Client: How does a binder grip a site where greasy valine and tryptophan side chains sit among arginines and a glutamate? My target is the DUF3892 domain-containing protein from Kocuria.

Target sequence: MTDQRPVTGVRTDPLGNIVALCNPAEVWSPRSTTRIIRDIESGVHLYYVPGSSGQLRVRVVSAGCEKRLWAAPEDTVCNNLHDLPSV

Starting 93-residue minibinder: SLYFFLRLRRKILRFLRRLKPSKRVRAVRKKFLKMFDQSPNASNEQIAIIANFAYEDIKRVLYRVIKDRRRVKRLIRRLRRIIRRILRRLRRQ

Computed backbone of the complex, before any changes:
């Protein structure tokens, strides 16, 4: 059974890059973006951002050779992971 | 579509041209143009991804090169508005 993991916060480096996803209520937290990318691409875990209007699945997106984590409603402009509190 | 991809390119380059020249501004412009050049047949989804990467990268540069935090926040709001407007028009196709 694929484990679904709610994400409630992020860690950023001094330049504002997201380096980990977090949920203080969960034993997996904090988890580096590198490991989260591996989890998603291997299908081992699902990550999502809880919300009143629905859950936003965390995805791996690519541009050129660079991969980033992304959670956004359909047809939205900006990665909502940046809207989560820093922990 | 190619029209909206070229519109995104034009709007981002115009935004960057208004900033004081620096190594970091030149580097983020080059990175943006490289992503554009590597995606000649970008889907609507790929256009949105490239716009988001540009937003995150440019935001980071603004915080590094501009000390006035009120000005940085105004520029970020403007950049977000530019990108949102383009992607909303793309969705209506």
């Amino acid at each position: 059974m694929t484990d679904q993991r709610p994400v409630t916060g992020v860690r950023t480096d001094p330049l504002g890059n997201i380096v980990a996803l977090c949920n203080p209520a969960e034993v997996w937290s904090p988890r580096s973006t590198t490991r989260i990318i591996r989890d998603i691409e291997s299908g081992v875990h699902l990550y999502y951002v809880p919300g009143s209007s629905g859950q936003l699945r965390v995805r791996v997106v690519s541009a050129g050779c660079e991969k980033r984590l992304w959670a956004a409603p359909e047809d939205t402009v900006c990665n909502n992971l940046h809207d989560l509190p820093s922990v | 579509s190619l029209y909206f991809f070229l519109r995104l390119r034009r709007k981002i380059l115009r935004f960057l041209r208004r900033l004081k020249p620096s190594k970091r501004v030149r580097a983020v412009r080059k990175k943006f143009l490289k992503m554009f050049d590597q995606s000649p047949n970008a889907s609507n989804e790929q256009i949105a991804i490239i716009a988001n990467f540009a937003y995150e990268d440019i935001k980071r540069v603004l915080y590094r090169v501009i000390k006035d935090r009120r000005r940085v926040k105004r520029l970020i709001r403007r950049l977000r508005r530019i990108i949102r407007r383009i992607l909303r028009r793309l969705r209506r196709q």

Consultant: It has to cover nonpolar surface while accommodating both kinds of charge. All structures and outcomes here are computed predictions, not assay results. The binder's third helix crosses the target's strands at V61, R68 and W70, flanked by its second and fourth helices. Each variant is made from the best design so far, the template.

Client: Do K31→P, F53→Q and I83→L together hurt binding?

Consultant: Yes, predicted binding suffers badly. In the template, binder K31 forms a salt bridge with target E66, and F53 lies against target V61, S62, A63, E66 and R68; binder I83 makes no lasting contact. The variant has no reliable placement. Losing the ring or putting proline in a helix could each be responsible.

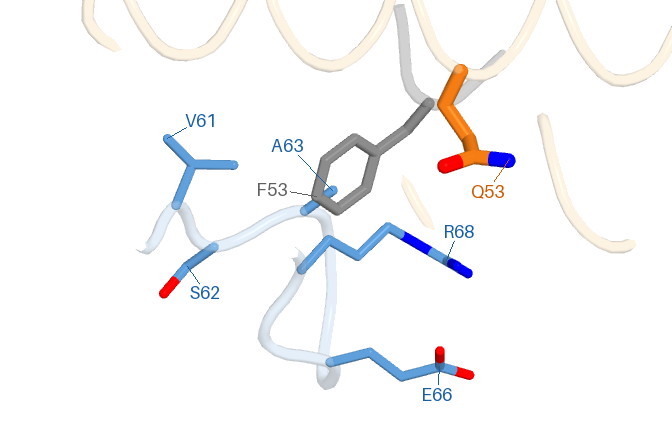
F53→Q near target V61, E66 and R68, with the old side chain gray, the new one orange and target residues blue. Each close-up shows one of several predicted models, with close polar atoms joined by dashes; only those that persist from model to model count as bonds in the text.

Client: Does Q46→I make this a weaker binder?

Consultant: Yes, it is predicted to be weaker. On the third helix, glutamine hydrogen-bonds to the backbone of target S62, which isoleucine cannot do with its side chain and only grazes. The salt bridge from binder E45 to target R59 also goes.

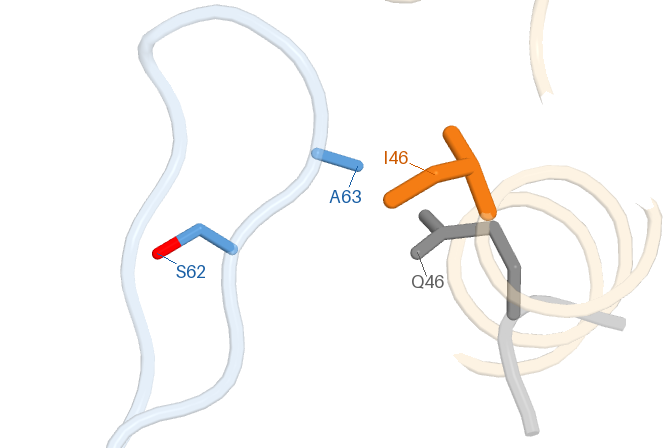
Q46→I beside target S62 and A63.

Client: Are L13→I, N52→F and R60→K expected to enhance or reduce affinity?

Consultant: Expected to do neither, so the template stays. Binder N52 touches target W70, and phenylalanine adds V61, R68 and N79. K60 keeps the hydrogen bond to target N17, while binder position 13 stays uninvolved. Losses elsewhere, including binder E56's hydrogen bond to target N79, may offset the added packing.

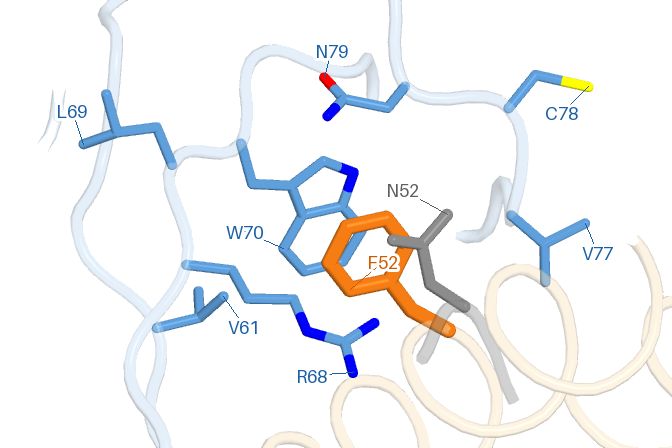
N52→F among target V61, R68, W70 and N79.

Client: How does the variant with I49→F, R60→K and R91→N fare against the template?

Consultant: It is predicted to fare worse. In the template, I49 rests on target V61 and W70, R60 on target L15 and N17, and R91 on target D75. The new arrangement is uncertain. Phenylalanine might crowd the strands, but its effect is not isolated.

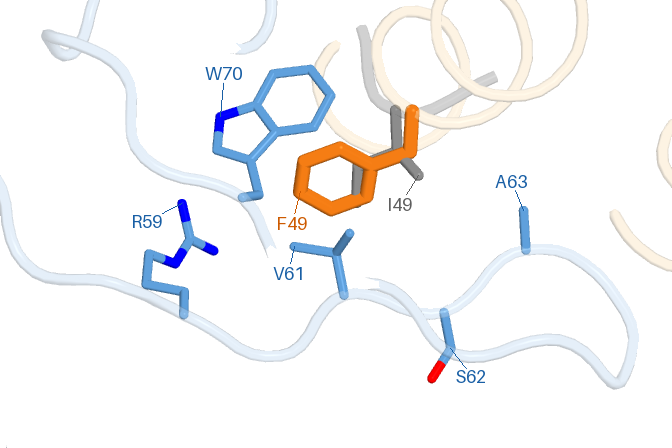
I49→F near target V61 and W70.

Client: After F53→W, does the binder attach better?

Consultant: No, it is predicted to attach far less well. Phenylalanine's broad contact with the target's strands gives way to no dependable docking. Tryptophan is also aromatic, so size and shape probably matter here.

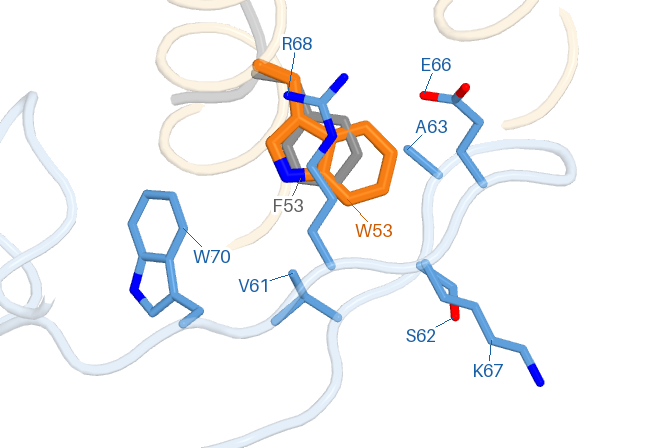
F53→W against target V61, A63, E66 and R68.

Client: Does F53→D hurt binding?

Consultant: Yes, modelled binding is much worse, with no convincing complex. Aspartate might seem a partner for target R68, but it cannot cover V61 and A63 as a ring does, and stripping water from its charge would be costly.

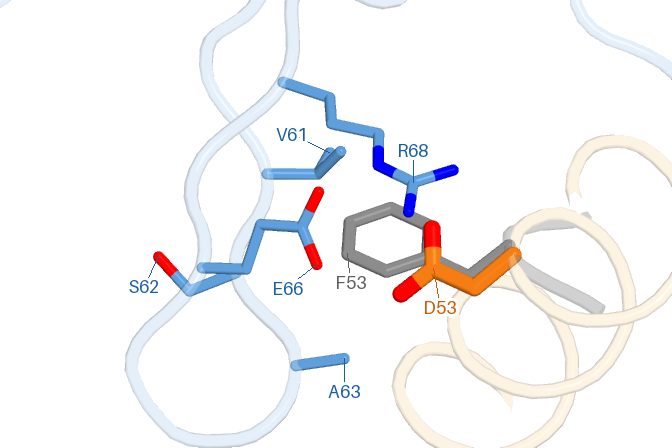
F53→D overlaid on the template's pose, near target V61, A63, E66 and R68.

Client: Would D57→A, R80→Q and R91→K make a weaker binder?

Consultant: Yes, far weaker in the prediction. Binder D57 pairs with target R68, while the fourth-helix arginines touch target C78 and D75. The variant cannot be placed with confidence. Removing the salt bridge is a plausible cause, although the other mutations may contribute.

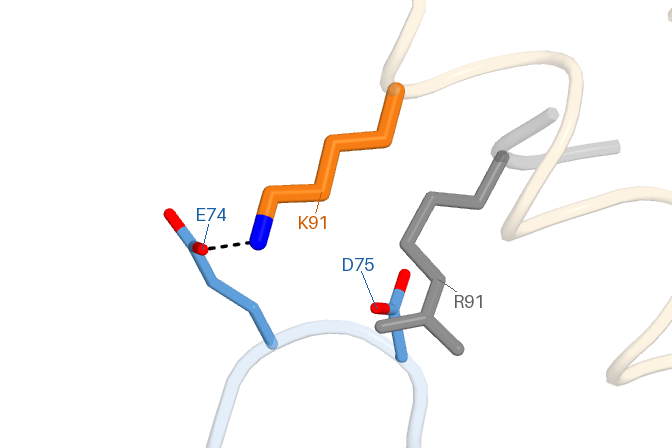
R91→K beside target E74 and D75.

Client: Is K31→M expected to enhance or reduce affinity?

Consultant: Expected to reduce it. This second-helix lysine pairs with target E66 but also sits near the positive R68. Methionine removes both attraction and repulsion, and makes no stable contact in exchange.

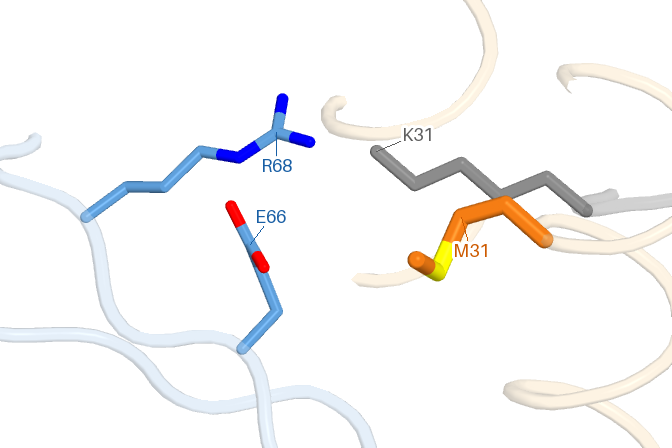
K31→M near target E66 and R68.

Client: How does K31→F fare against the template?

Consultant: It is predicted to fare better, and becomes the template. Phenylalanine lies against target E66 in place of the salt bridge. Binder M35 also reaches E66, and binder Q38 hydrogen-bonds to target C65's backbone, although binder E45, Q46 and I49 lose contacts. Since methionine also removes the charge, the ring's packing is the likelier benefit.

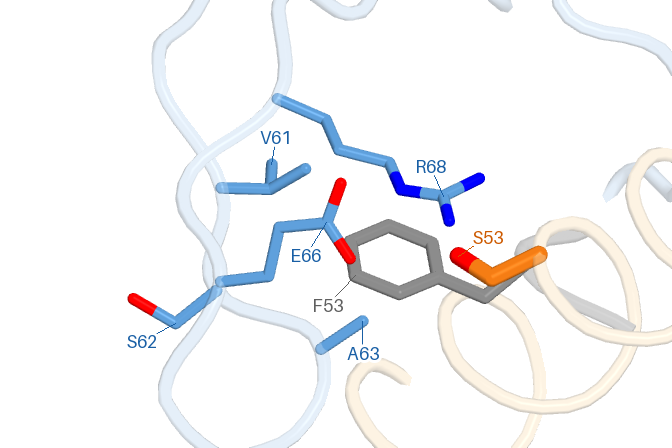
F53→S near target V61, A63, E66 and R68.

Client: And does F53→S, made from the starting design before K31→F is adopted, attach better than that design?

Consultant: No, it is predicted to attach less well, with no trustworthy placement. Small, polar serine probably leaves uncovered the strand surface beneath the ring. Only K31→F is carried forward.

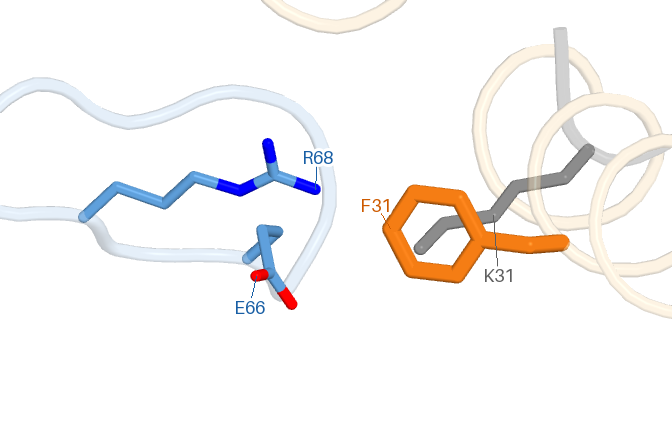
K31→F beside target E66 and R68.

Client: Do F31→Y, R60→H and R64→V hurt the new template's binding?

Consultant: Yes, predicted binding falls sharply. In the template, F31 touches target E66, while R60 hydrogen-bonds to target N17 and H82, and R64 to target P14's backbone. The variant finds no clear binding position. Shorter side chains may miss those partners, but tyrosine's added hydroxyl could matter too.

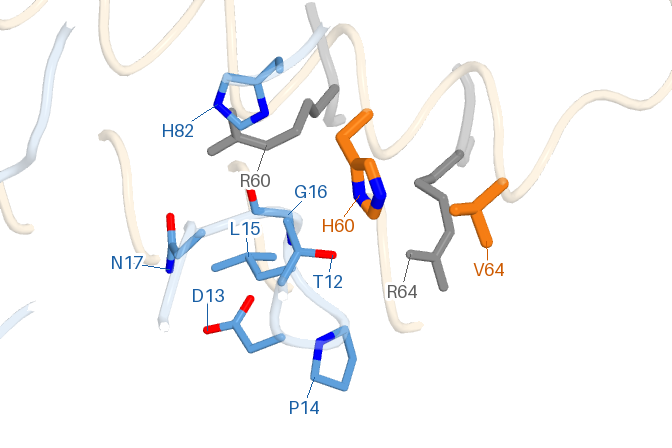
R60→H and R64→V near target P14, G16, N17 and H82.

Client: Do M35→L, N52→T and R84→K make the binder weaker?

Consultant: Stronger, in fact, by prediction, and all three enter the template. L35 keeps methionine's contact with target E66 and adds A63. T52 keeps target W70 and adds V77. K84 trades arginine's salt bridge with target D75 for packing against V77. Better nonpolar coverage may explain the gain, but no single mutation can take credit.

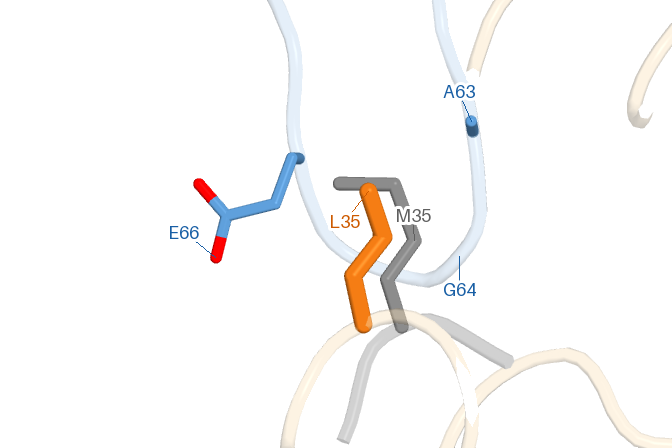
M35→L beside target A63, G64 and E66.

Client: Is R24→I expected to enhance or reduce affinity?

Consultant: Expected to reduce it greatly. This second-helix arginine only brushes target P14 and L15, yet with isoleucine no reliable complex emerges. Such slight contacts do not explain the loss.

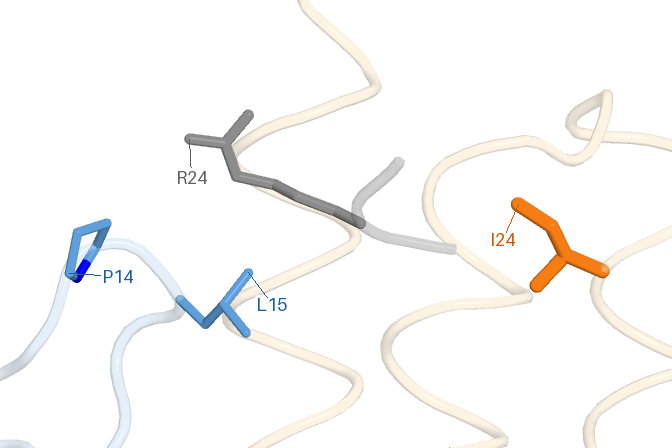
R24→I overlaid on the template's pose, near target P14 and L15.

Client: How does T52→K fare against the template?

Consultant: It is predicted to fare far better, and is carried forward. Lysine stays against target W70, gives up V77 and approaches the like-charged R59, while binder F53 regains target E66. A long aliphatic chain ending in a positive charge can suit a tryptophan ring, but the contacts alone do not account for so large a gain.

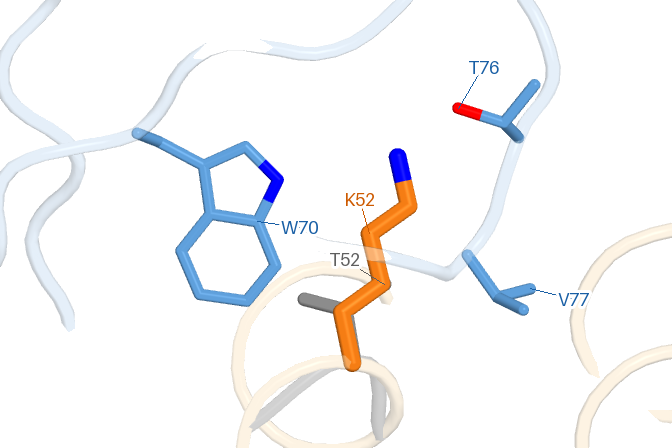
T52→K near target W70, T76 and V77.

Client: After R24→K, does the binder attach better?

Consultant: No, predicted attachment is about as before, so R24 stays. Lysine rests on target L15, which arginine only skims. Set beside isoleucine, this suggests that a positive or flexible polar side chain matters here.

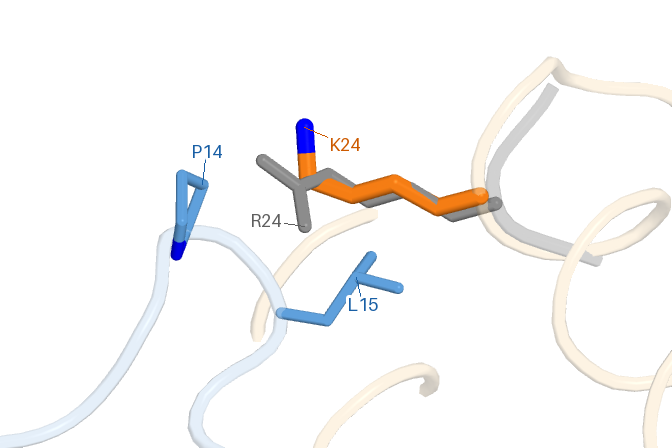
R24→K beside target P14 and L15.

Client: Does I49→V hurt binding?

Consultant: No, computed binding is essentially unchanged, and the template keeps I49. Isoleucine contacts target V61 and S62, whereas the smaller valine contacts A63. Either branched side chain seems to suit this strand.

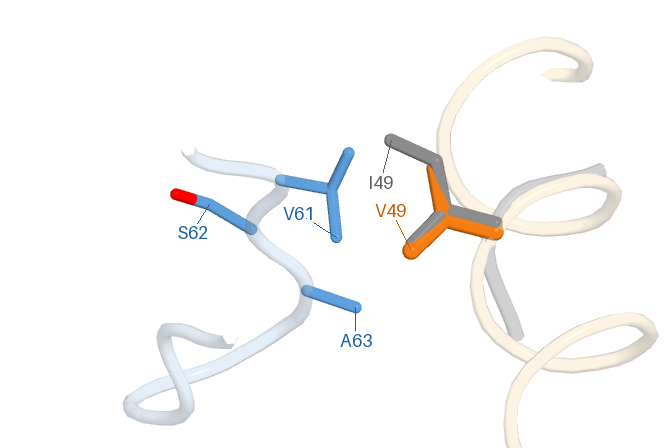
I49→V near target V61, S62 and A63.

Client: Would Q46→D, A54→N and E56→Q make a weaker binder?

Consultant: Yes, a much weaker one is predicted. Binder Q46 grazes target A63, and A54 has no persistent contact. Binder E56 nestles against target W70, C78 and N79, hydrogen-bonding to N79's backbone. The variant's placement is unresolved. E56 has the most contact to lose, but these third-helix mutations cannot be separated.

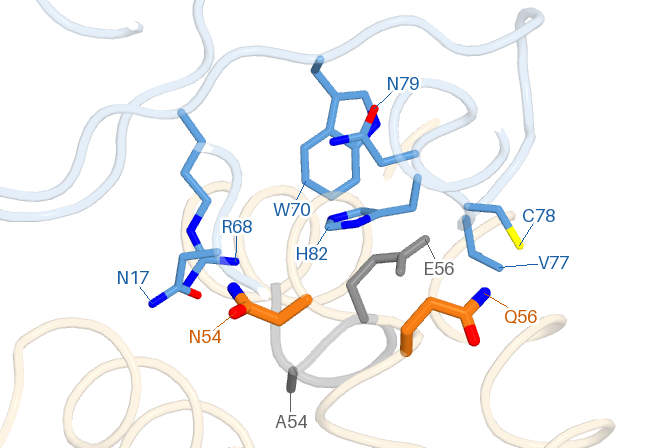
E56→Q and A54→N overlaid on the template's pose, near target R68, W70, C78 and N79.

Client: Which design is best overall?

Consultant: The one carrying K31→F, M35→L, N52→K and R84→K. It is predicted to bind far better than the start, with a confidently modelled interface.

Final sequence: SLYFFLRLRRKILRFLRRLKPSKRVRAVRKFFLKLFDQSPNASNEQIAIIAKFAYEDIKRVLYRVIKDRRRVKRLIRRLRRIIKRILRRLRRQ

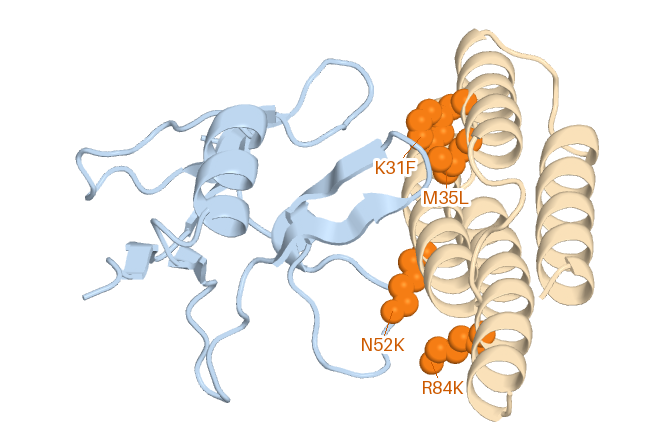
The final complex, with the target pale blue, the binder pale orange and side chains that differ from the start as orange spheres.

Client: What does this target want from a binder?

Consultant: The predictions favor a third helix with phenylalanine at 53 over target V61, E66, R68 and W70, lysine at 52 against W70, and isoleucine or valine at 49. On the second helix, they favor phenylalanine at 31 against target E66 and arginine or lysine at 24.

Other preferences rest on combined mutations and are less certain: L35 on target A63, K84 on target V77, D57 paired with target R68, and E56, R60 and R64 hydrogen-bonding to the target's loops.

The predictions argue against tryptophan, aspartate or serine at 53, methionine at 31, and isoleucine at 24 or 46. Added hydrophobicity is no general remedy here, and seems to help only where the shape fits.